A tryptophan on a strand of the ribosomal silencing factor RsfS, from Erysipelothrix sp., marks the site considered here, with aspartates to one side and greasy helix residues to the other. The binder is a nanobody. Every structure and outcome below comes from computation, not experiment.

Target: MNNLILEKTIKVLQDKLAKEINIIDFQKENPFTDYFVICETGSQRQIDAVLSGFNELRKKEEIEIRDIDGKASSGWVAIDLYDVVVHVFDKETRNHYEIDKLFYKYPQKMVKEDVSDLS

Starting nanobody: QVQLVESGGGVVQTGDSLMLSCTVSGHSFMKGVYGWFRQTPRKQREFVAAIFVLNNKTIYGNSVKGRFTVSRDNAKNMVYLRMNSLKPEDTAVYFCAVHEGPYVDDVRPEDLDYWGQGTQVTVSS

Modelled complex:
Amino acid sequence: MNNLILEKTIKVLQDKLAKEINIIDFQKENPFTDYFVICETGSQRQIDAVLSGFNELRKKEEIEIRDIDGKASSGWVAIDLYDVVVHVFDKETRNHYEIDKLFYKYPQKMVKEDVSDLS
Amino acid sequence: QVQLVESGGGVVQTGDSLMLSCTVSGHSFMKGVYGWFRQTPRKQREFVAAIFVLNNKTIYGNSVKGRFTVSRDNAKNMVYLRMNSLKPEDTAVYFCAVHEGPYVDDVRPEDLDYWGQGTQVTVSS
């Protein structure tokens, strides 16, 4: 993993118990960002927890958030961290849109679940 | 709330080029389908062009294909419509609009969630 923002993003998502975390690597071929990170949560409350996690990351580690698109109540929020764009879905909305499939030609990697979730 | 504001309209001559801008505010610009539509008096809004934010796919109405290009600039939160080889029949009020979902089969006026106020383009003979 060669991007510090990507590493910190994955950590926030794992700490907030997001699941099915998929990394799309644009291989520097996308002029707008280097990675998408796509994940799901079980509820809108968990989407709010993820949003809070990124706000904490911004405050504590001075990581810039360019913008946030959507609300937890919609079941899909996008968080622009410049080099990384995070897409957080509730499960129903992720299954409905299946946006991962739009990027089939790019390398994709599912993140293993945090070992703390195995206890 | 999402706001869309078009700019760059004006009066030009047949054969000229013009670029319209759509400034997106009140919301970030990371998903959705942004469309350009145009309307003349007594006609329904006509689809002009659209860009799918997630994968940069573009689609065009048949009457503008090959002459118009839709694009975006994430740093400025803007969508553009570059119009080349303008004709008198391109005279219309041009609207920017957005559908909040990632994909739409046909980009129709009733599928758009937010609309700008429009900008006039007049192409003289």
């Amino acid at each position: 993993m060669n991007n510090l923002i990507l590493e910190k993003t994955i950590k926030v998502l794992q700490d907030k118990l997001a699941k099915e975390i998929n990394i799309i690597d644009f291989q520097k071929e996308n002029p707008f960002t280097d990675y998408f990170v796509i994940c799901e949560t079980g509820s809108q409350r968990q989407i709010d927890a993820v949003l809070s996690g990124f706000n904490e990351l911004r405050k504590k580690e001075e990581i810039e958030i360019r913008d946030i698109d959507g609300k937890a109540s919609s079941g899909w929020v996008a968080i622009d961290l410049y080099d990384v764009v995070v897409h957080v879905f509730d499960k129903e909305t992720r299954n409905h849109y299946e946006i991962d499939k739009l990027f089939y030609k790019y390398p994709q990697k599912m993140v293993k679940e945090d070992v703390s979730d195995l206890s | 709330q999402v706001q869309l504001v078009e700019s760059g309209g004006g009066v030009v001559q047949t054969g000229d080029s013009l670029m319209l801008s759509c400034t997106v505010s009140g919301h970030s610009f990371m998903k959705g389908v942004y469309g350009w539509f145009r309307q003349t008096p007594r006609k329904q809004r006509e689809f002009v062009a659209a860009i799918f934010v997630l994968n940069n796919k573009t689609i065009y109405g048949n009457s503008v294909k090959g002459r118009f290009t839709v694009s975006r600039d994430n740093a400025k939160n803007m969508v553009y419509l570059r119009m080349n080889s303008l004709k008198p029949e391109d005279t219309a009020v041009y609207f920017c609009a957005v559908h909040e979902g990632p994909y739409v089969d046909d980009v129709r006026p009733e599928d758009l969630d937010y609309w700008g106020q429009g900008t006039q383009v007049t192409v003289s003979s």

Numbering runs sequentially along each chain, not by an antibody scheme. At the start, the binder's CDR1 loop lies against target Asp67, Asp69 and Trp76, while CDR2 and CDR3 also reach Trp76 and the helix residues beyond. Each candidate is made by editing the incumbent, the best design so far.

Q: With serine 28 to methionine and tyrosine 103 to threonine, where does the candidate stand against the starting design?

A: Ahead in predicted binding, so both edits are kept. In CDR1, Ser28 rested against target Asp67 and Asp69; Met28 lies along Arg66 and Asp67 and makes a backbone hydrogen bond to Asp67. Binder His27 also bonds to Asp67. Position 103 in CDR3 has no lasting contact either way. CDR1 is the likelier source of the gain, but the edits are not separated.

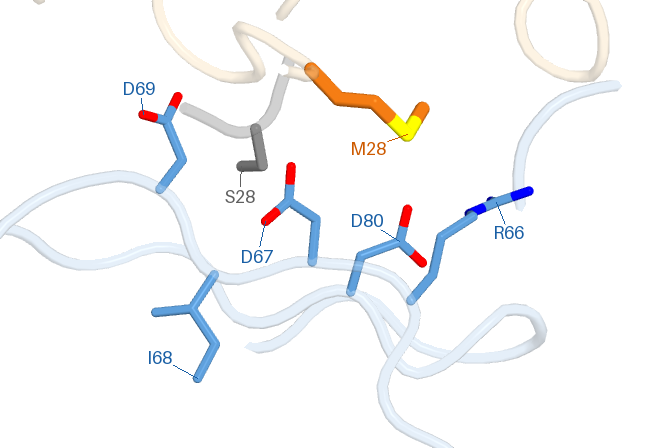
Serine 28 to methionine near target Arg66, Asp67 and Asp69, with the old side chain gray, the new one orange and target residues blue. Dashes in these pictures mark polar contacts in a single prediction; the description keeps to bonds found in a majority of the models.

Q: Would the candidate with leucine 54 to phenylalanine bind better or worse than the incumbent?

A: Far worse, by prediction. Leu54 in CDR2 nestles among target Phe36, Trp76 and Ile99, whereas the candidate cannot be placed reliably. Phenylalanine is hydrophobic too, so its larger, rigid ring may simply not fit.

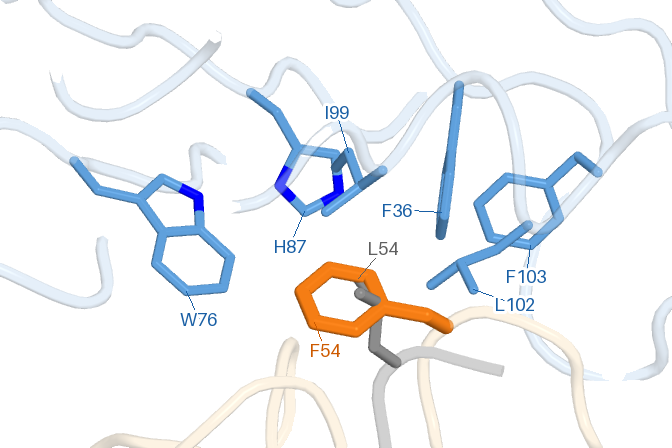
Leucine 54 to phenylalanine near target Phe36, Trp76 and Ile99.

Q: Does a candidate with lysine 31 to arginine, proline 102 to serine and valine 104 to arginine at least match the incumbent?

A: No, it is predicted to fall far short. Arg31 adds a salt bridge to target Asp69 but drops the hydrogen bond to Trp76's backbone. In CDR3, Ser102 trades proline's contacts with target Trp76 and Tyr97 for a backbone bond to Tyr97, and Arg104 loses valine's hold on target Tyr97 and Leu102. The new polar bonds may not repay the lost hydrophobic contact.

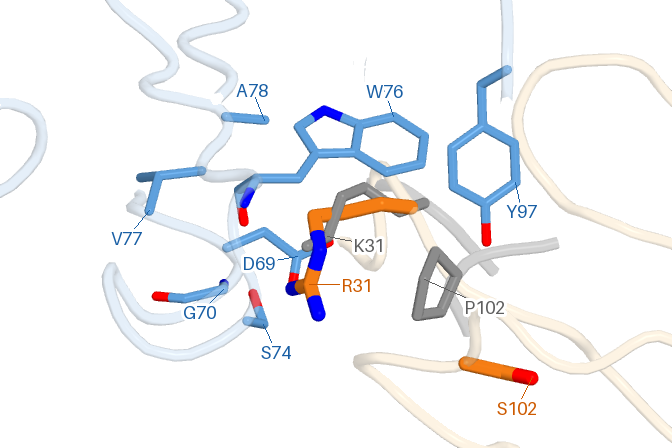
Lysine 31 to arginine and proline 102 to serine near target Asp69, Trp76 and Tyr97.

Q: Where do lysine 31 to isoleucine, asparagine 55 to glutamate and valine 104 to leucine leave the candidate?

A: Ahead in the prediction, and all three carry forward. The edited residues actually touch less: Ile31 keeps only target Trp76, Glu55 grazes the target Phe103 that asparagine leaned on, and Leu104 has no lasting contact. But the binder shifts, giving up hydrogen bonds from His27 and Met28 while Met28 settles against target Asp69, Gly70 and Trp76. That new seating may explain the gain.

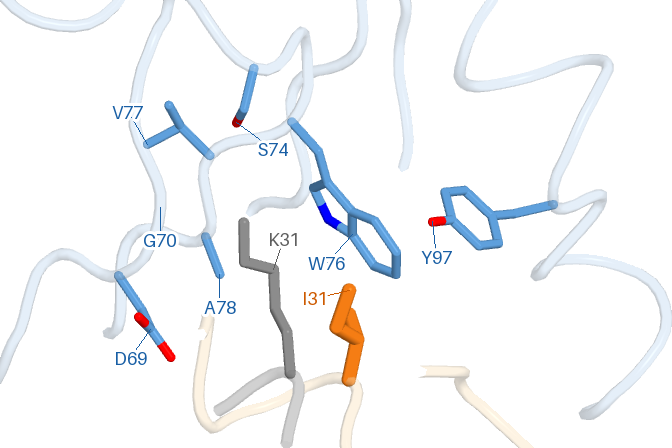
Lysine 31 to isoleucine near target Asp69, Gly70 and Trp76.

Q: Would a candidate carrying phenylalanine 29 to leucine, leucine 54 to lysine and glutamate 55 to methionine hold the target more or less tightly than the incumbent does?

A: Far less tightly, as modelled, with no dependable placement. In the incumbent, Phe29's backbone bonds to target Asp69, and Leu54 sits among target Phe36, Trp76, Ile99 and Phe103. Burying lysine's charge there would probably be costly, though any of the three edits could contribute.

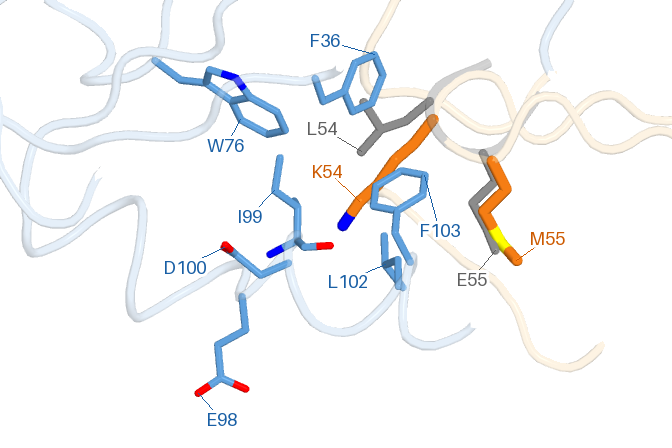
Leucine 54 to lysine and glutamate 55 to methionine, laid onto the earlier pose near target Phe36, Trp76, Leu102 and Phe103.

Q: If the incumbent sets the bar, does asparagine 56 to serine clear it?

A: Yes, it is predicted to surpass it and becomes the incumbent. Asn56 in CDR2 leaned on target Phe32; Ser56 instead forms a hydrogen bond with Asn30 in the same target loop. A short side chain with a hydroxyl seems to suit this polar partner.

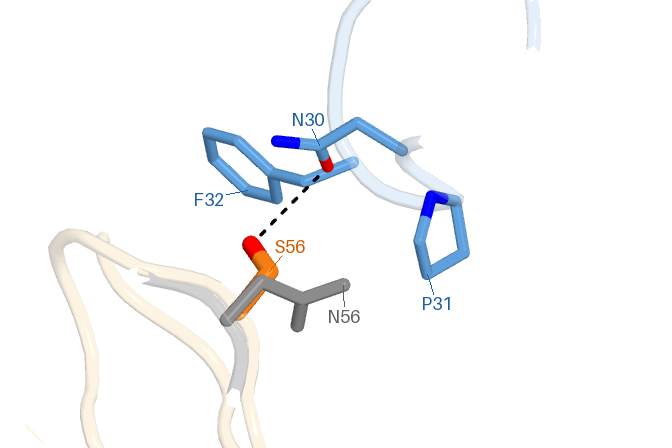
Asparagine 56 to serine near target Asn30 and Phe32.

Q: Where does phenylalanine 29 to leucine stand on its own?

A: Far behind in predicted binding. The backbone bond to target Asp69 survives, binder Met30 gains contact with Asp69 and Ala78, and framework Ala75 leaves target Asp67. These small changes hardly explain the drop. Perhaps the ring supports CDR1 from within.

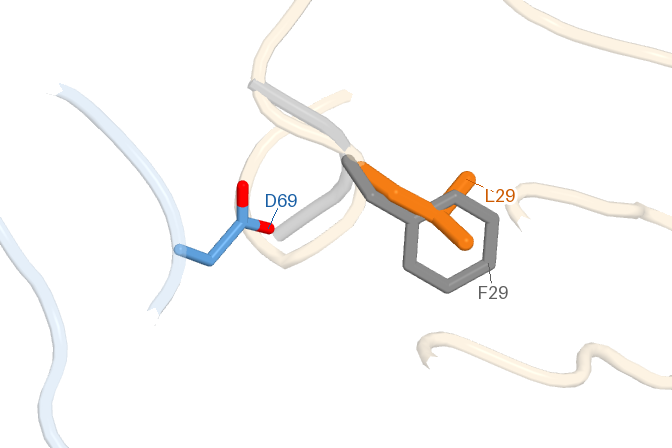
Phenylalanine 29 to leucine near target Asp69.

Q: Is serine 56 to glycine better or worse than the incumbent?

A: Worse, in the computed comparison. Glycine has no hydroxyl, and the bond to target Asn30 disappears. Serine's advantage therefore seems to involve that bond, beyond merely being small.

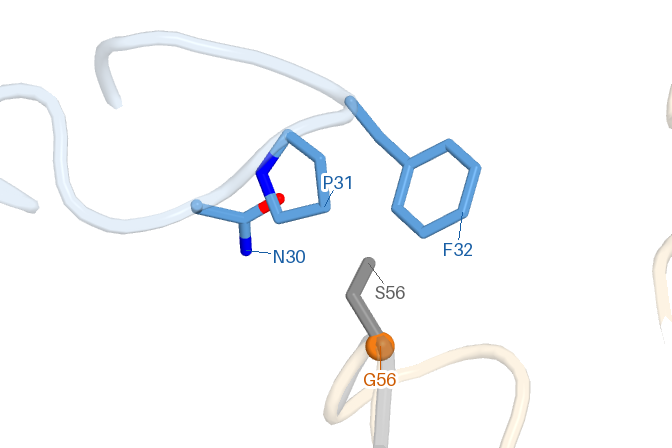
Serine 56 to glycine near target Asn30 and Phe32.

Q: Can methionine 28 to serine with serine 56 to asparagine meet the incumbent's standard?

A: No, predicted binding falls far below it. Met28 spanned target Asp69, Gly70, Trp76 and Val77; serine reaches only Asp69, albeit with a hydrogen bond. Asn56 returns to target Phe32 and gives up Asn30, and CDR3 loses touch with target Leu102. Both reversions plausibly cost something.

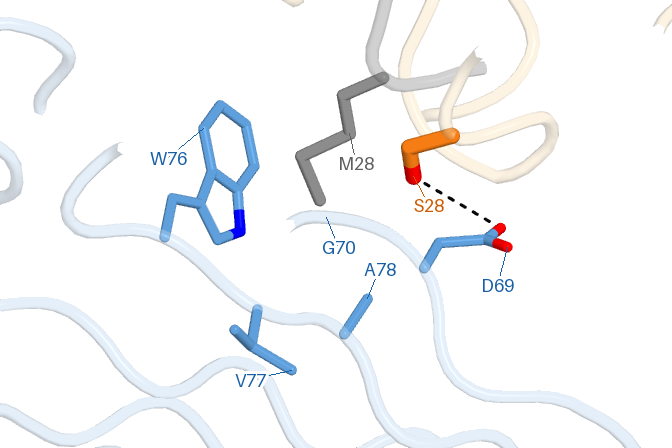
Methionine 28 to serine near target Asp69, Gly70, Trp76 and Val77.

Q: How does phenylalanine 29 to asparagine compare with the incumbent?

A: It is predicted to trail far behind. Asn29 only brushes target Asp69, without the backbone bond. Farther off, binder Leu54 loses target Trp76 and binder Pro102 loses target Leu102. Such scattered effects fit a structural role for the ring.

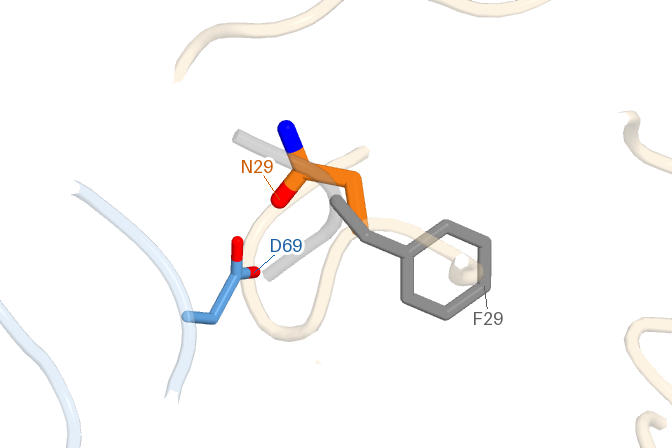
Phenylalanine 29 to asparagine near target Asp69.

Q: Would the candidate with isoleucine 31 to lysine bind better or worse?

A: Better, by prediction, so lysine returns to the incumbent. Ile31 touched only target Trp76, while Lys31 reaches Tyr97 too. Its long, flexible chain can probably lie along both rings with the charge left in water. The earlier gain may thus have come despite isoleucine.

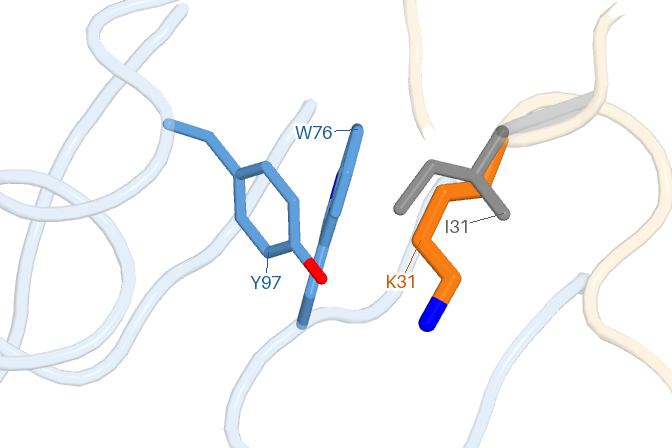
Isoleucine 31 to lysine near target Trp76 and Tyr97.

Q: Does methionine 30 to serine with lysine 31 to leucine reach the bar?

A: Yes, it about matches it in the prediction, and the incumbent stays. Ser30 gives up methionine's contacts with target Phe36, Val85 and His87, but keeps the backbone bond to Asp69 and adds another hydrogen bond there. Leu31 touches both Trp76 and Tyr97, so charge seems unnecessary for that contact. Gains and losses may cancel.

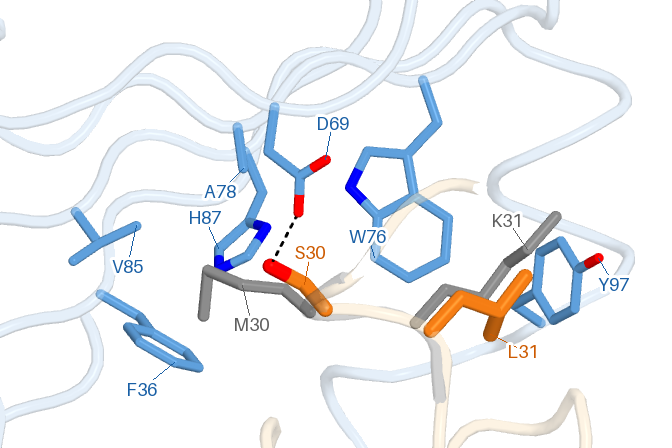
Methionine 30 to serine and lysine 31 to leucine near target Phe36, Asp69, Trp76 and Tyr97.

Q: Where does a candidate with lysine 31 to tyrosine and leucine 54 to isoleucine stand?

A: Far behind, as modelled. Tyr31 keeps both target rings and adds a hydrogen bond to Tyr97. Ile54 keeps target Trp76 and Phe103 but loses Phe36 and Ile99. Branching nearer the backbone may fill the pocket poorly, though tyrosine's bulk could also matter.

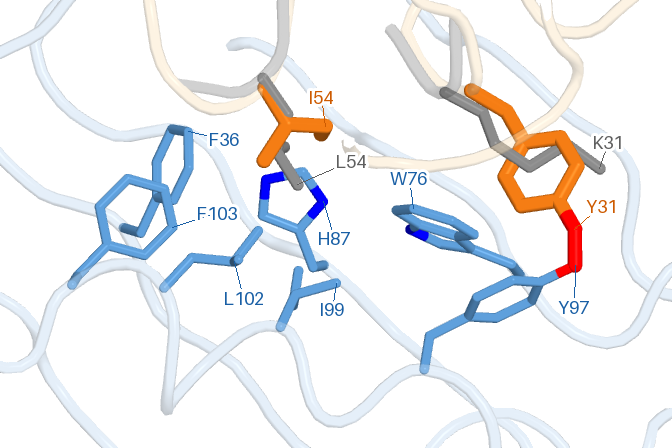
Lysine 31 to tyrosine and leucine 54 to isoleucine near target Phe36, Trp76, Tyr97 and Ile99.

Q: Would phenylalanine 29 to arginine do better or worse?

A: Far worse in predicted binding. Arg29 keeps the backbone bond to target Asp69 and gains a salt bridge to Asp67. Yet binder Met28 loses target Val77, and Met30 slides from Val85 and His87 toward the aspartates. Again, removing the ring appears to unsettle the loop.

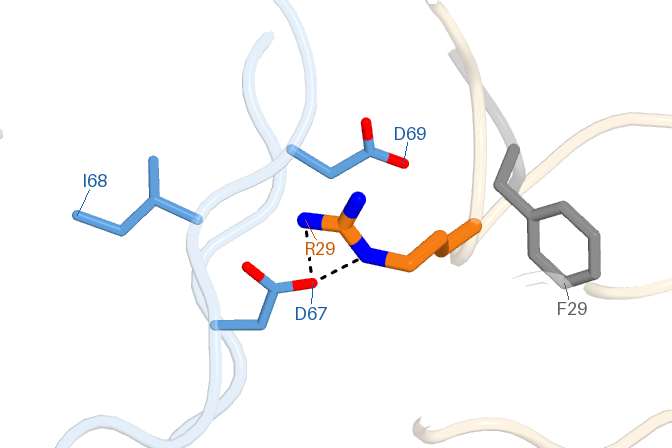
Phenylalanine 29 to arginine near target Asp67 and Asp69.

Q: Is a candidate with methionine 28 to serine, glutamate 55 to isoleucine and serine 56 to glycine at least as good as the incumbent?

A: No, it is expected to bind far less well. The binder shifts, and Ser28 meets only target Asp67, abandoning methionine's patch around Trp76. Binder Phe29 loses its bond to Asp69, and Gly56 loses target Asn30. Ile55 gains firmer contact with target Leu102, apparently too little to compensate.

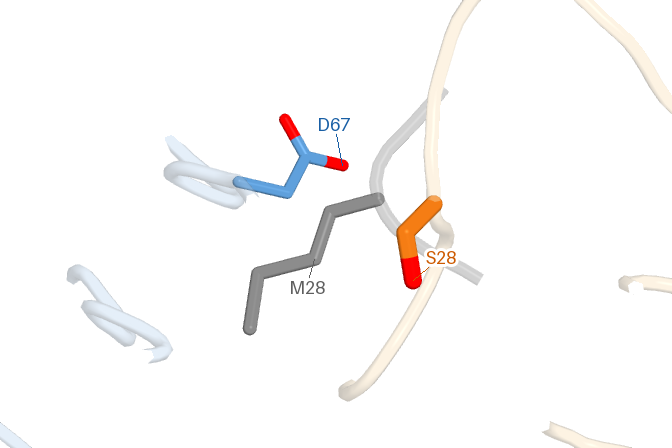
Methionine 28 to serine near target Asp67, with the old binder laid onto the new pose.

Q: Where do glutamate 55 to tryptophan, serine 56 to arginine and threonine 103 to histidine place the candidate?

A: Far behind, by prediction. Trp55 rests on target Leu102, which glutamate only grazed, but His103 loses threonine's contact with that residue. Arg56 merely skims target Asn30 and Phe32, without the hydrogen bond, and binder Lys31 loses Tyr97. The blame cannot be assigned to one edit.

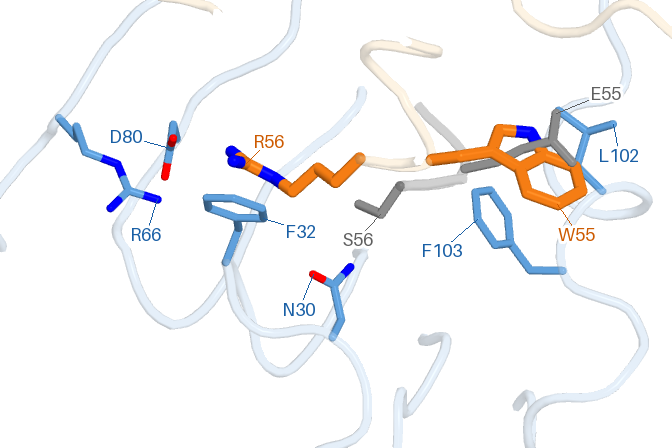
Glutamate 55 to tryptophan and serine 56 to arginine near target Asn30, Phe32, Leu102 and Phe103.

The best design is the incumbent left by isoleucine 31 to lysine. It differs from the start by Met28, Glu55, Ser56, Thr103 and Leu104, and is predicted to bind far better, with a confidently modelled interface.

Final nanobody: QVQLVESGGGVVQTGDSLMLSCTVSGHMFMKGVYGWFRQTPRKQREFVAAIFVLESKTIYGNSVKGRFTVSRDNAKNMVYLRMNSLKPEDTAVYFCAVHEGPTLDDVRPEDLDYWGQGTQVTVSS

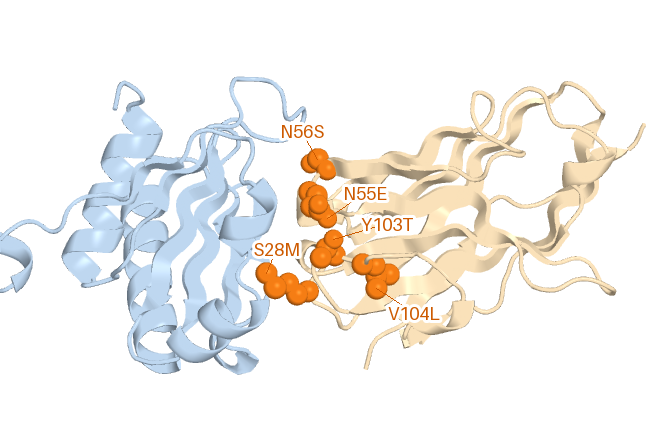
The final complex, with the target pale blue, the binder pale orange and side chains that differ from the start as orange spheres.

For this target, the predictions favor hydrophobic cover around Trp76. Binder position 28 suits a long, flexible methionine, and position 31 a chain that reaches both Trp76 and Tyr97, with lysine preferred to isoleucine. Position 54 suits leucine, which fits among target Phe36, Trp76, Ile99 and Phe103. Binder Pro102 and Thr103 cover the target's helix residues, though neither is tested alone.

The favored polar anchors are backbone bonds from binder Phe29 and Met30 to target Asp69, and a bond from Ser56 to target Asn30. Position 30 tolerates serine, at least alongside Leu31.

The predictions argue against replacing Phe29, even though its ring makes no steady target contact, against putting phenylalanine at 54, and against removing the hydroxyl at 56. Lysine or isoleucine at 54 and serine at 28 also fare poorly in combinations. Neither salt bridge introduced toward the target's aspartates comes with a predicted gain, so charge pairing looks a poor trade for a well-seated loop.